Q: What is the target, and where does the binder sit on it? These are the starting sequences.

Target: MAKICLHVRVIGRVQGVWFRRFTQQQAEAHGVVGWVRNLADGSVEALLCGEEINVHHVEAWLNQGPELATVAEVIAEPRDWDESYTGFEIRDDAGN

Starting nanobody: QVQLVESGGGLVQPGGSLRLSCAASGREEELDDIDNMAWFRQAPGQGLEAVATINVGDGIPYYADSVKGRFTISRDNSKNTLYLQMNSLRAEDTAVYYCAAEDRRGNGVDYWGQGTLVTVSS

Structure prediction before any mutation:
């Protein structure tokens, strides 16, 4: 199975609903590494790295998010596999 | 660090009511940085379920569909205390209820209480 990274941007009412914590939980459950963070424009940004099928399971979950979230759009862009990640991290917010 | 302590859980009959409280304590500058608070719950053998959230700044609440019209989240800013008024309780509301808080500094830090048990049983 191919290992990939997927850069995602989640748009909607997705901050203040513990989106990052639940993303971390999903990633860990599927052996996906990388990171997630809030952006200043109210969106959530993540990098999902791992086995292709597992990355796509987490991506599919992002279209729904935690129950209190309202996800309007998930923008996904492939990235080459990156070996530098060993866990799934919640990072500091970006752009501010 | 911010500490959250829940209280108000107990045994109640179906159709009854309970009011949960969550007292936030810690350094004043850290308490002032809290921008969202929430109630979650976990039934035995189940994952965490979001119940309600409230933004500290504008006071706008959001509720899970399973509790809309029955539960009310509110906050007393002067006491740093979050409440959950639970009316028309049902057996499926039985769970440990957790208070959670998130700060606005964007460092990924959240705070969780130890939980309070609510049992709805006839």
């Amino acid at each position: 199975m191919a290992k990939i990274c997927l850069h995602v941007r989640v748009i909607g009412r997705v901050q203040g609903v513990w989106f990052r914590r639940f993303t971390q939980q999903q990633a860990e459950a599927h052996g996906v590494v990388g990171w997630v963070r809030n952006l200043a424009d109210g969106s959530v940004e993540a990098l999902l790295c791992g086995e292709e099928i597992n990355v796509h399971h987490v991506e599919a979950w992002l279209n729904q998010g935690p129950e209190l979230a309202t996800v309007a759009e998930v923008i996904a862009e492939p990235r080459d596999w990156d070996e530098s990640y060993t866990g799934f991290e919640i990072r500091d917010d970006a752009g501010n | 660090q911010v500490q959250l302590v829940e209280s108000g859980g107990g045994l109640v009959q179906p159709g009854g009511s309970l009011r949960l409280s969550c007292a936030a304590s810690g350094r004043e500058e850290e308490l002032d940085d809290i921008d969202n608070m929430a109630w979650f719950r976990q039934a035995p053998g189940q994952g965490l379920e979001a119940v309600a959230t409230i933004n500290v700044g504008d006071g706008i609440p959001y509720y899970a569909d399973s509790v809309k019209g029955r539960f009310t989240i509110s906050r007393d800013n002067s006491k740093n205390t979050l409440y959950l008024q639970m009316n028309s309780l049902r057996a499926e509301d039985t769970a440990v209820y957790y208070c959670a808080a998130e700060d606005r500094r964007g460092n990924g830090v959240d705070y969780w209480g130890q939980g309070t048990l609510v049992t709805v049983s006839s």

A: The target is an acylphosphatase from Pseudomonadota. Its site includes loop residues Gly16, Val17 and Trp18, the helix carrying Arg20, Arg21 and Phe22, and nearby Arg13, Glu67, Leu68 and Ile90 through Asp93. Numbering is sequential along each chain and follows no antibody scheme. All structures and outcomes here are computed predictions, judged at the interface, and none is measured.

At the start, binder Asn36, Ala38, Phe40, Ala100, Glu102 and Trp112 surround target Trp18, while binder Glu102 and Asp110 pair with target Arg20 and Arg21. This design is the baseline until a mutant beats it.

Q: Take Y62E, A100V and G106N. Binder Tyr62 rests against target Arg13, Ala100 against target Trp18, and Gly106 shares a backbone hydrogen bond with target Asp93. Does this mutant still hold onto the target as well as before?

A: No, it is predicted to hold on far less well. It has no reliable placement, so its contacts are unknown. Crowding around target Trp18 is one possibility, but no single substitution can be blamed.

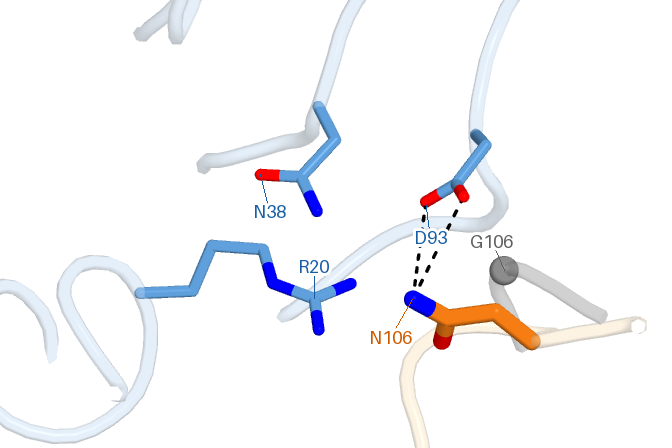
G106N is shown with target Arg20, Asn38 and Asp93, with the old side chain gray, the new one orange and target residues blue. Throughout, dashed lines are the polar contacts of just the one model drawn; the text follows the consensus of the predictions, so the two can differ.

Q: Binder Thr53, in CDR2, hydrogen-bonds to the target's Gly16 backbone and touches its Leu68. Would T53N hurt how this binder sticks?

A: Yes, it's predicted to hurt. Asparagine keeps the same contacts, so they don't explain the loss. Its more polar amide may suit this partly hydrophobic patch less well.

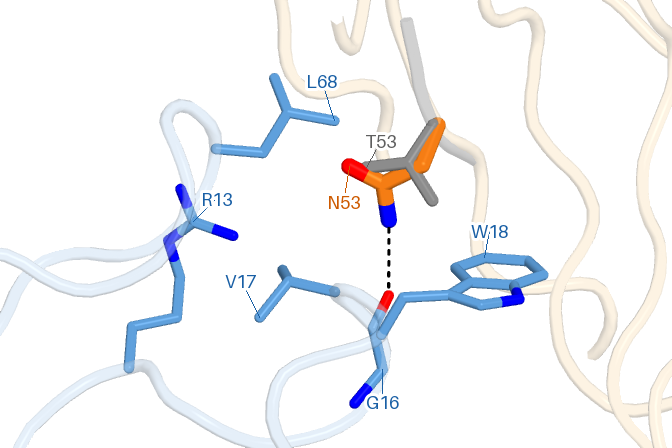
T53N is shown with target Arg13, Gly16, Val17, Trp18 and Leu68.

Q: Consider A101M, G108D and D110Q in CDR3. Binder Ala101 grazes target Trp18, and Gly108 grazes target Arg20, Arg21 and Ile90. Binder Asp110 hydrogen-bonds to target Trp18 and forms a salt bridge with Arg21. Do these weaken binding?

A: Yes, predicted binding falls sharply, and no dependable pose emerges. Losing the charge at 110 or adding bulk at the other positions could each contribute.

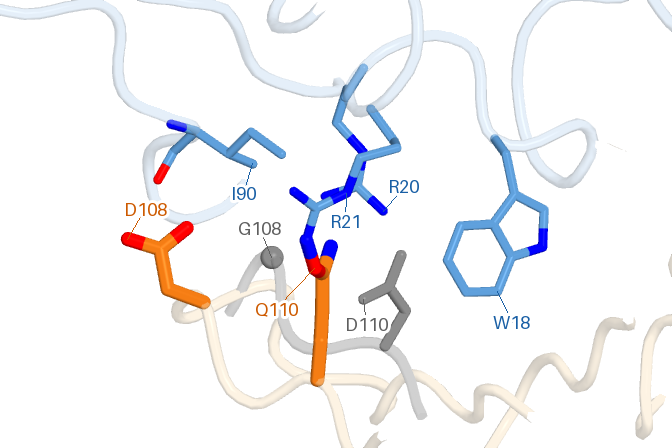
D110Q and G108D are shown with target Trp18, Arg20, Arg21 and Ile90.

Q: G106S replaces the binder glycine whose backbone bonds to target Asp93. Is this mutant going to bind worse?

A: No, it should bind about equally, so the baseline stays. The bond disappears and serine only brushes target Asp92, which suggests that this bond is dispensable.

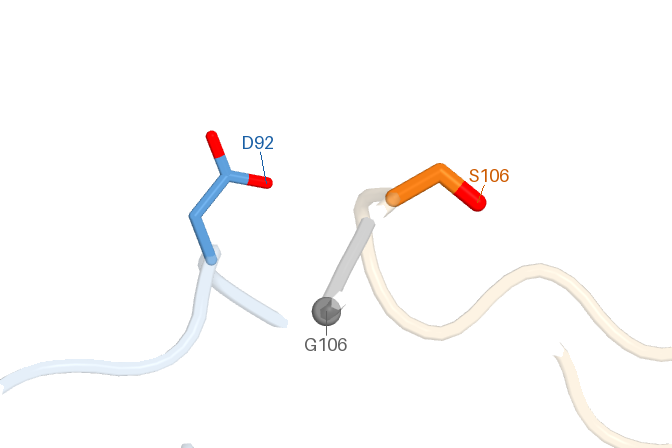
G106S is shown with target Asp92, with the old binder laid onto the new pose.

Q: D110W replaces the binder aspartate that bonds to target Trp18 and pairs with Arg21. Does this mutant hold on as well as before?

A: No, it is expected to hold on less well. Tryptophan lies against both target residues, but without the hydrogen bond or salt bridge. Binder Gly106 also loses its bond, while Asn36, Thr53 and Tyr62 gain contacts along the target's Gly16 to Trp18 loop. These gains apparently cannot replace the charge pairing.

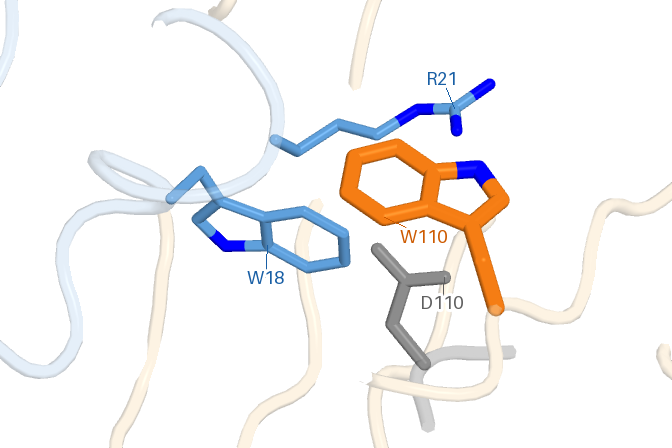
D110W is shown with target Trp18 and Arg21.

Q: What about E28T, D35L and N107S? Binder Glu28 and Asp35, in CDR1, make no lasting contact, and Asn107 skims target Asp92. Would these hurt?

A: No, likely no real effect on predicted binding, and they aren't kept. Binder Thr28 stays clear, Leu35 grazes target Arg20 and Asn38, and Ser107 still skims target Asp92. Hydrogen bonds appear at binder Asn36, Glu102 and Asp103 as Gly106 loses its own, with no net benefit.

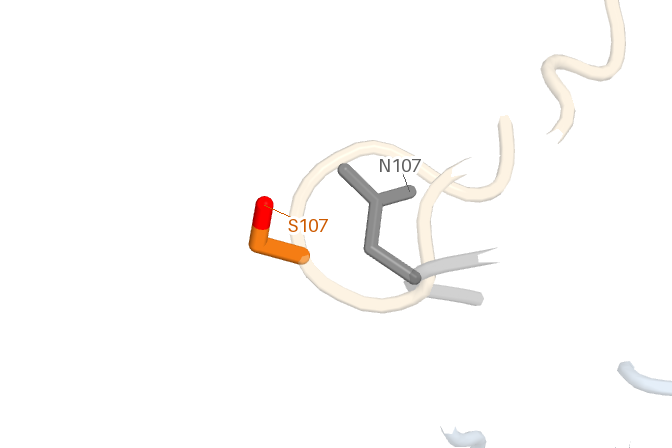
N107S is shown with the old binder laid onto the new pose and no target residue near enough to draw.

Q: Take T53M, A101V and G106H. Binder Thr53 contacts target Gly16 and Leu68, Ala101 grazes target Trp18, and Gly106 bonds to target Asp93. Does this combination weaken binding?

A: Yes, severely in the prediction, which cannot place the binder with confidence. Every substitution adds bulk, so crowding is plausible, though its source is unclear.

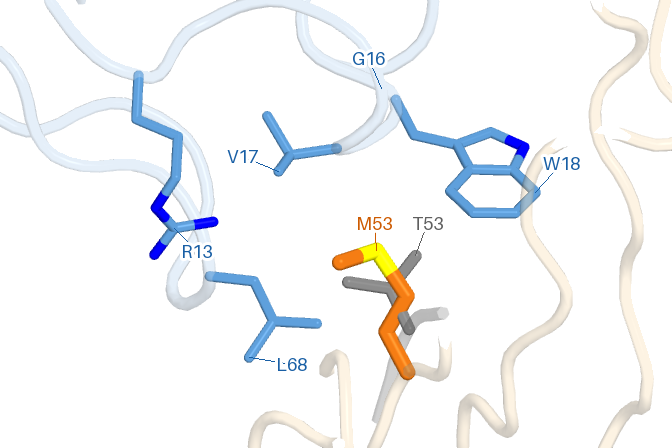
T53M is shown with target Arg13, Gly16, Val17, Trp18 and Leu68.

Q: Consider P61A, E102F and D110E. Binder Pro61 has no regular partner, while Glu102 and Asp110 contact target Trp18 and pair with its Arg20 and Arg21. Is this mutant going to bind worse?

A: Yes, worse, as modelled. Binder Ala61 stays clear, and Phe102 lies against target Trp18, Arg20 and Ile90 without a salt bridge. Binder Glu110 keeps its bridge but loses the bond to target Trp18. Contacts also shift at binder Asn36, Tyr62 and Gly106. Losing the acid at 102 is a plausible cause, though it isn't isolated.

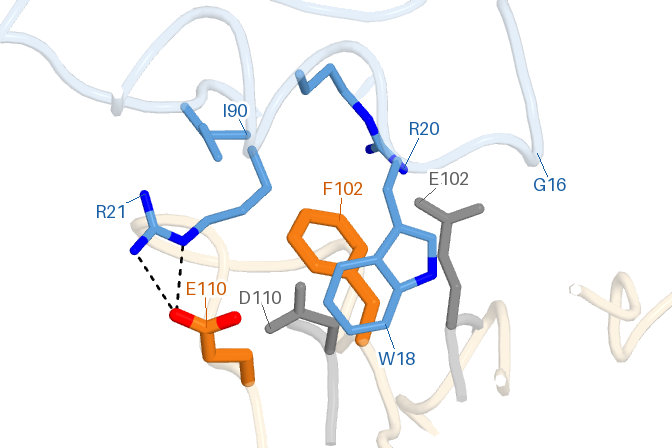
E102F and D110E are shown with target Gly16, Trp18, Arg20, Arg21 and Ile90.

Q: T53L removes the binder hydroxyl that bonds to target Gly16, beside Leu68. Does this mutant still hold on as well?

A: Yes, just as well by prediction, so the baseline stands. Leucine trades the old contacts for one with target Val17. Hydrophobic contact may make up for the missing hydrogen bond.

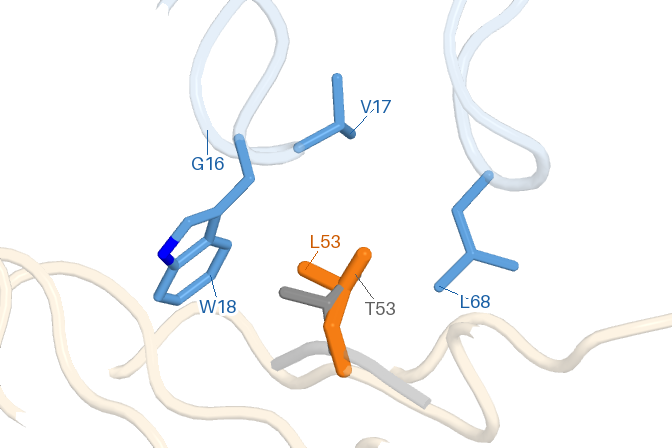
T53L is shown with target Gly16, Val17, Trp18 and Leu68.

Q: What about T53I, N107V and V109A? Binder Thr53 contacts target Gly16 and Leu68, Asn107 skims target Asp92, and Val109 has no lasting contact. Would these hurt how the binder sticks?

A: No, they're predicted to help, actually, and this becomes the baseline. Binder Ile53 nestles against target Val17, Trp18 and Leu68, Val107 meets target Arg91 and Asp92, and Ala109 stays clear. The backbone of binder Asp103 gains a bond to target Arg20, while positions 53, 106 and 110 lose hydrogen bonds. Better nonpolar packing may outweigh those losses, but the credit belongs to the group.

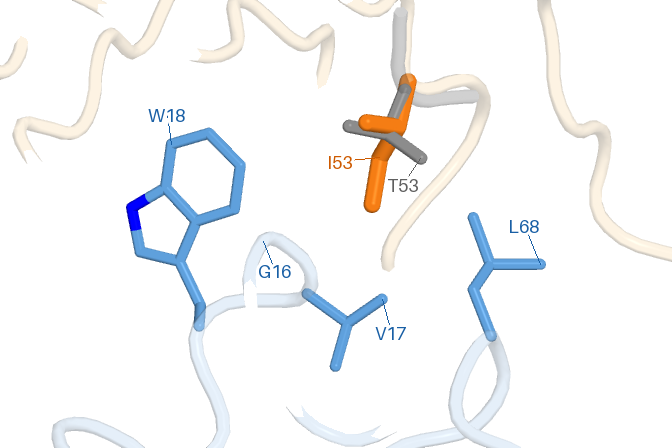
T53I is shown with target Gly16, Val17, Trp18 and Leu68.

Q: Take E29A, I53T and V107S. Binder Glu29 has no regular partner, while Ile53 and Val107 make the contacts just described. Do these weaken binding?

A: Yes, in the prediction they do. Binder Ala29 stays clear, Thr53 keeps only target Leu68, and Ser107 makes a backbone bond to target Asp92. Binder Asp110 regains its bond to target Trp18, but the reduced packing may matter more.

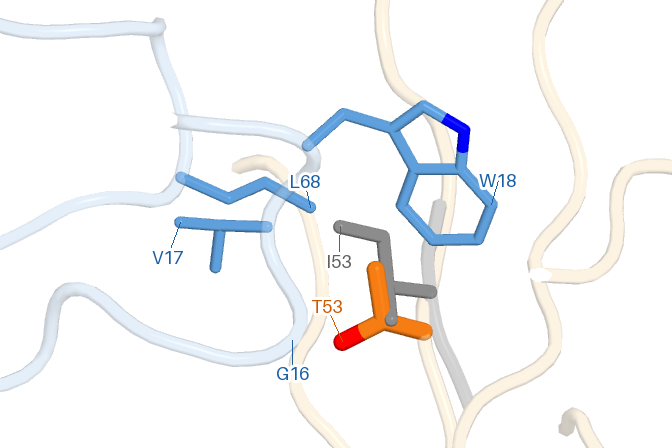
I53T is shown with target Gly16, Val17, Trp18 and Leu68.

Q: Binder Asp103 bonds through its backbone to target Arg20. Is the D103S mutant going to bind worse?

A: No, about equally, as computed, and it isn't kept. Serine preserves the bond, probably because a backbone interaction doesn't need the acidic side chain.

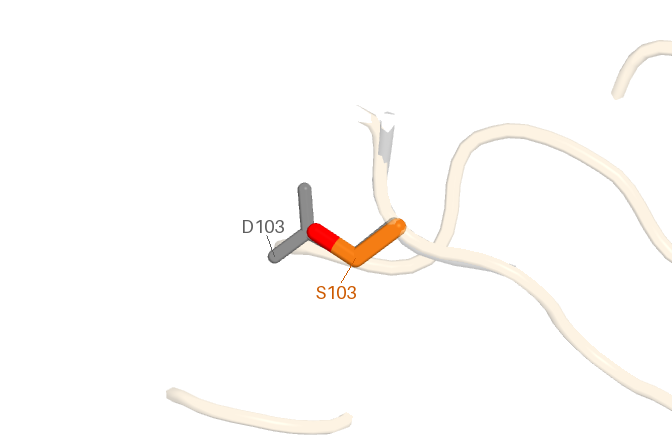
D103S is shown with no target residue near enough to draw.

Q: Consider I53T, R104S and D110E. Binder Ile53 touches target Val17, Trp18 and Leu68. Binder Arg104 bonds to target Gln15 and, through its backbone, to Arg20 and Asn38. Binder Asp110 touches target Trp18 and pairs with Arg21. Does this mutant hold on as well?

A: No, it is predicted to hold on far less well. Binder Thr53 keeps only target Leu68, Ser104 keeps only target Asn38, and Asp103 loses its bond. Binder Glu110 preserves the aspartate's contacts, so the accumulated losses elsewhere may be responsible.

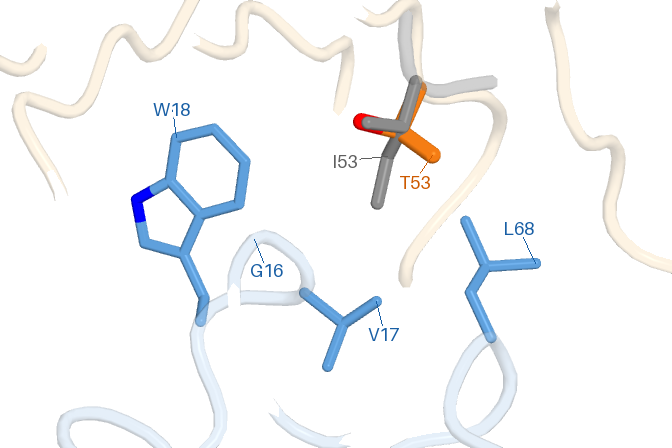
I53T is shown with target Gly16, Val17, Trp18 and Leu68.

Q: What about N36I, Y62D and V107W? Binder Asn36 touches target Gly16 and Trp18, Tyr62 touches target Arg13, and Val107 touches target Arg91 and Asp92. Would these hurt?

A: Yes, they're predicted to hurt badly. Binder Ile36 keeps the same partners, Asp62 gains a salt bridge with target Arg13, and Trp107 touches only target Asp92. Binder Asp110 regains its bond to target Trp18, but Ile53 loses touch with that ring and Asp103 loses its bond. The new charge pair seemingly cannot offset a poorer overall fit.

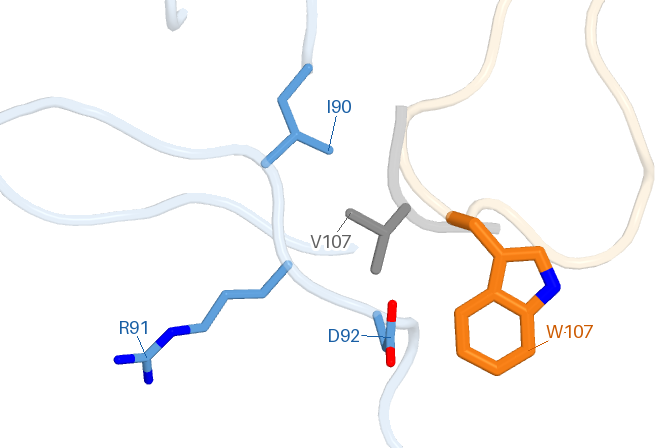
V107W is shown with target Ile90, Arg91 and Asp92.

Q: Binder Asp32, in CDR1, has no lasting target contact. Does D32F weaken binding?

A: Yes, it is expected to. Phenylalanine finds no partner either, and binder Val107 loses touch with target Arg91. The contacts offer no clear explanation, so the effect may be indirect.

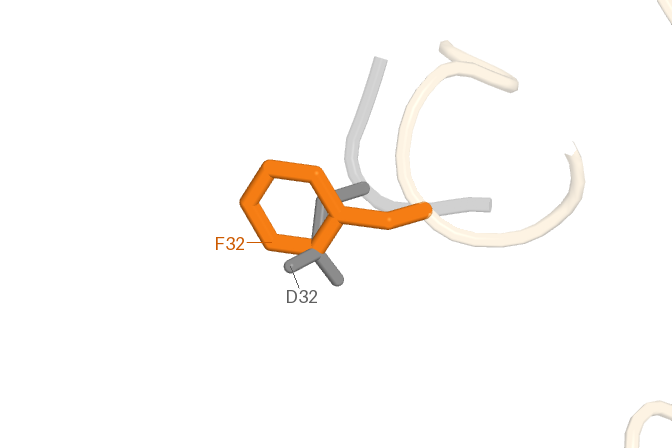
D32F is shown with no target residue near enough to draw.

Q: D103L replaces the binder aspartate whose backbone bonds to target Arg20. Is this mutant going to bind worse?

A: No, better by prediction, and it becomes the baseline. Leucine keeps the bond, and binder Gly108 gains a backbone bond with target Ile90, although Val107 leaves target Arg91. Since serine here is neutral, removing the charge seems insufficient. Leucine may alter how CDR3 settles.

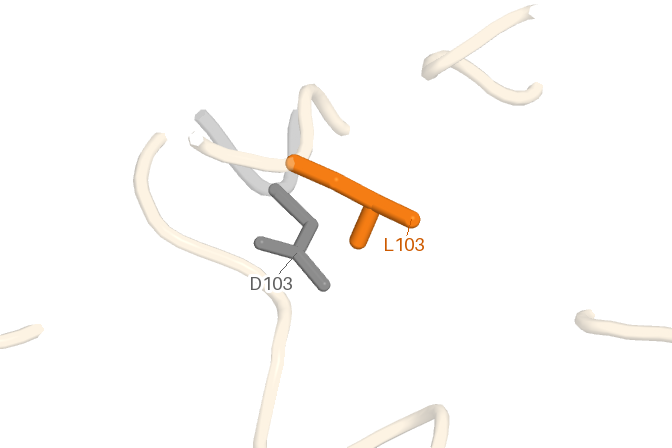
D103L is shown with no target residue near enough to draw.

Q: Take D35S, I53T and L103S. Binder Asp35 has no regular partner, Ile53 touches target Val17, Trp18 and Leu68, and Leu103 bonds to target Arg20. Does this mutant still hold on as well?

A: Yes, and even better in the prediction, making it the baseline. Binder Ser35 stays clear, Thr53 bonds to the target's Gly16 backbone and touches Leu68, and Ser103 keeps its backbone bond. Binder Arg104 moves its backbone bonding from target Arg20 and Asn38 to Asp93, while the backbone of binder Arg105 takes up target Arg20. Binder Asn36 leaves target Trp18. A rearranged CDR3 may explain the gain, but no substitution is isolated, and I53T also occurs in losing mutants.

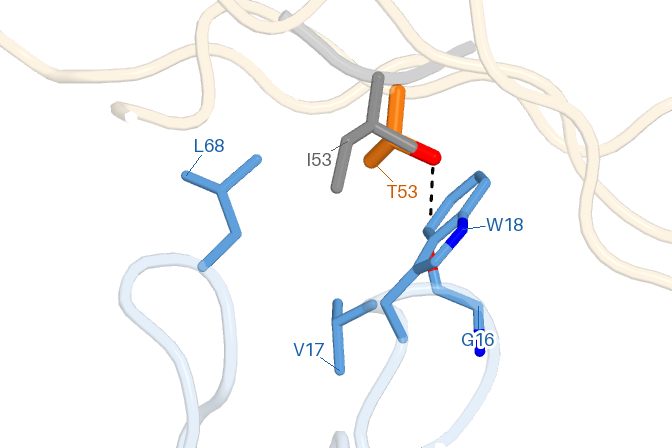
I53T is shown with target Gly16, Val17, Trp18 and Leu68.

Q: Binder Gly106 now bonds through its backbone to target Asp92. Would G106A hurt how the binder sticks?

A: Yes, it's predicted to hurt. Alanine keeps that bond and adds contact with target Arg91 and Asp92, but binder Arg105 loses its bond to target Arg20. This loop arrangement may need glycine's flexibility, although the starting one tolerates serine.

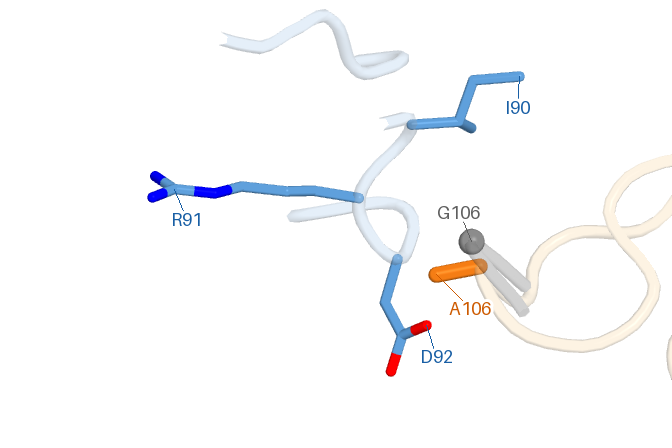
G106A is shown with target Ile90, Arg91 and Asp92.

Q: Consider E102D, S103Y and R104G. Binder Glu102 bonds to the backbone of target Gly16 and Trp18, touches the latter and pairs with Arg20. The backbones of binder Ser103 and Arg104 bond to target Arg20 and Asp93, respectively. Do these weaken binding?

A: Yes, predicted binding drops steeply, leaving no trustworthy pose. A shorter acid may miss its partners, and the other substitutions may reshape the loop, but these effects can't be separated.

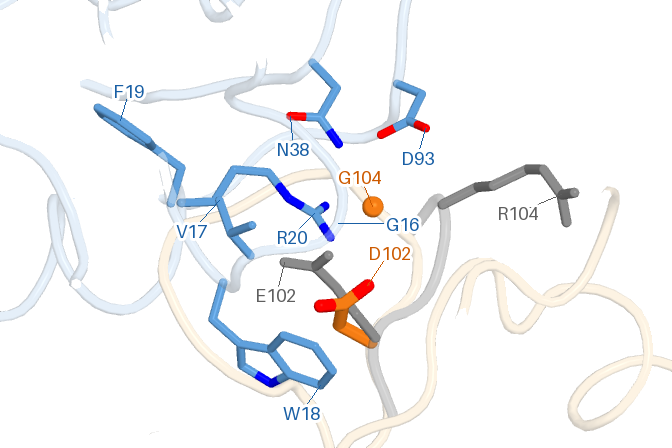
E102D and R104G are shown with target Gly16 through Arg20, Asn38 and Asp93, with the mutant laid onto the earlier design's pose.

Q: Which design is best overall?

A: The one carrying D35S, D103S, N107V and V109A, with position 53 back at threonine. It is predicted to bind far better than the start, and its interface is modelled with confidence.

Final sequence: QVQLVESGGGLVQPGGSLRLSCAASGREEELDDISNMAWFRQAPGQGLEAVATINVGDGIPYYADSVKGRFTISRDNSKNTLYLQMNSLRAEDTAVYYCAAESRRGVGADYWGQGTLVTVSS

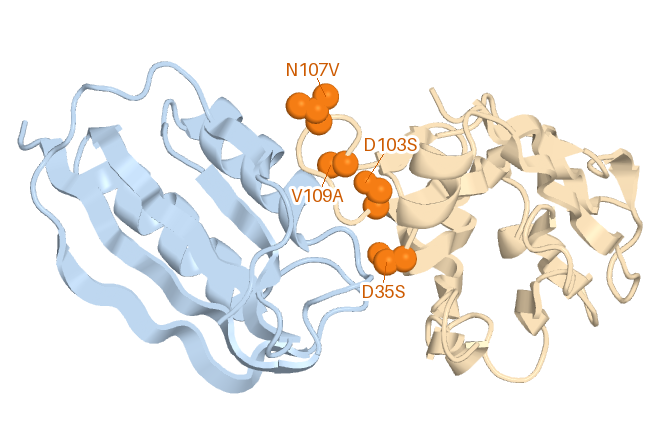
The whole final complex is shown with the target pale blue, the binder pale orange and side chains that differ from the start as orange spheres.

Q: What does this target want from a binder?

A: The predictions favor a pocket for target Trp18, built from small binder residues Ala38 and Ala100 and aromatic Phe40 and Trp112, though none is tested alone. They also favor acids facing the helix: binder Glu102 for target Arg20, and binder Asp110 for target Arg21. The evidence is most direct at 110.

At binder position 53, threonine, leucine and isoleucine can each serve, depending on context, while asparagine fares worse. Binder Tyr62 stays against target Arg13. Binder residues 103 to 106 offer backbone bonds to target Arg20, Asp92 and Asp93, so loop shape appears important. The favored designs have serine or leucine at 103, arginine at 104, glycine at 106, valine at 107 and alanine at 109.

The predictions argue against swapping the paired acids for aromatics, enlarging Gly106 in the final loop, or assuming that a binder residue away from the interface, such as Asp32, is free to change.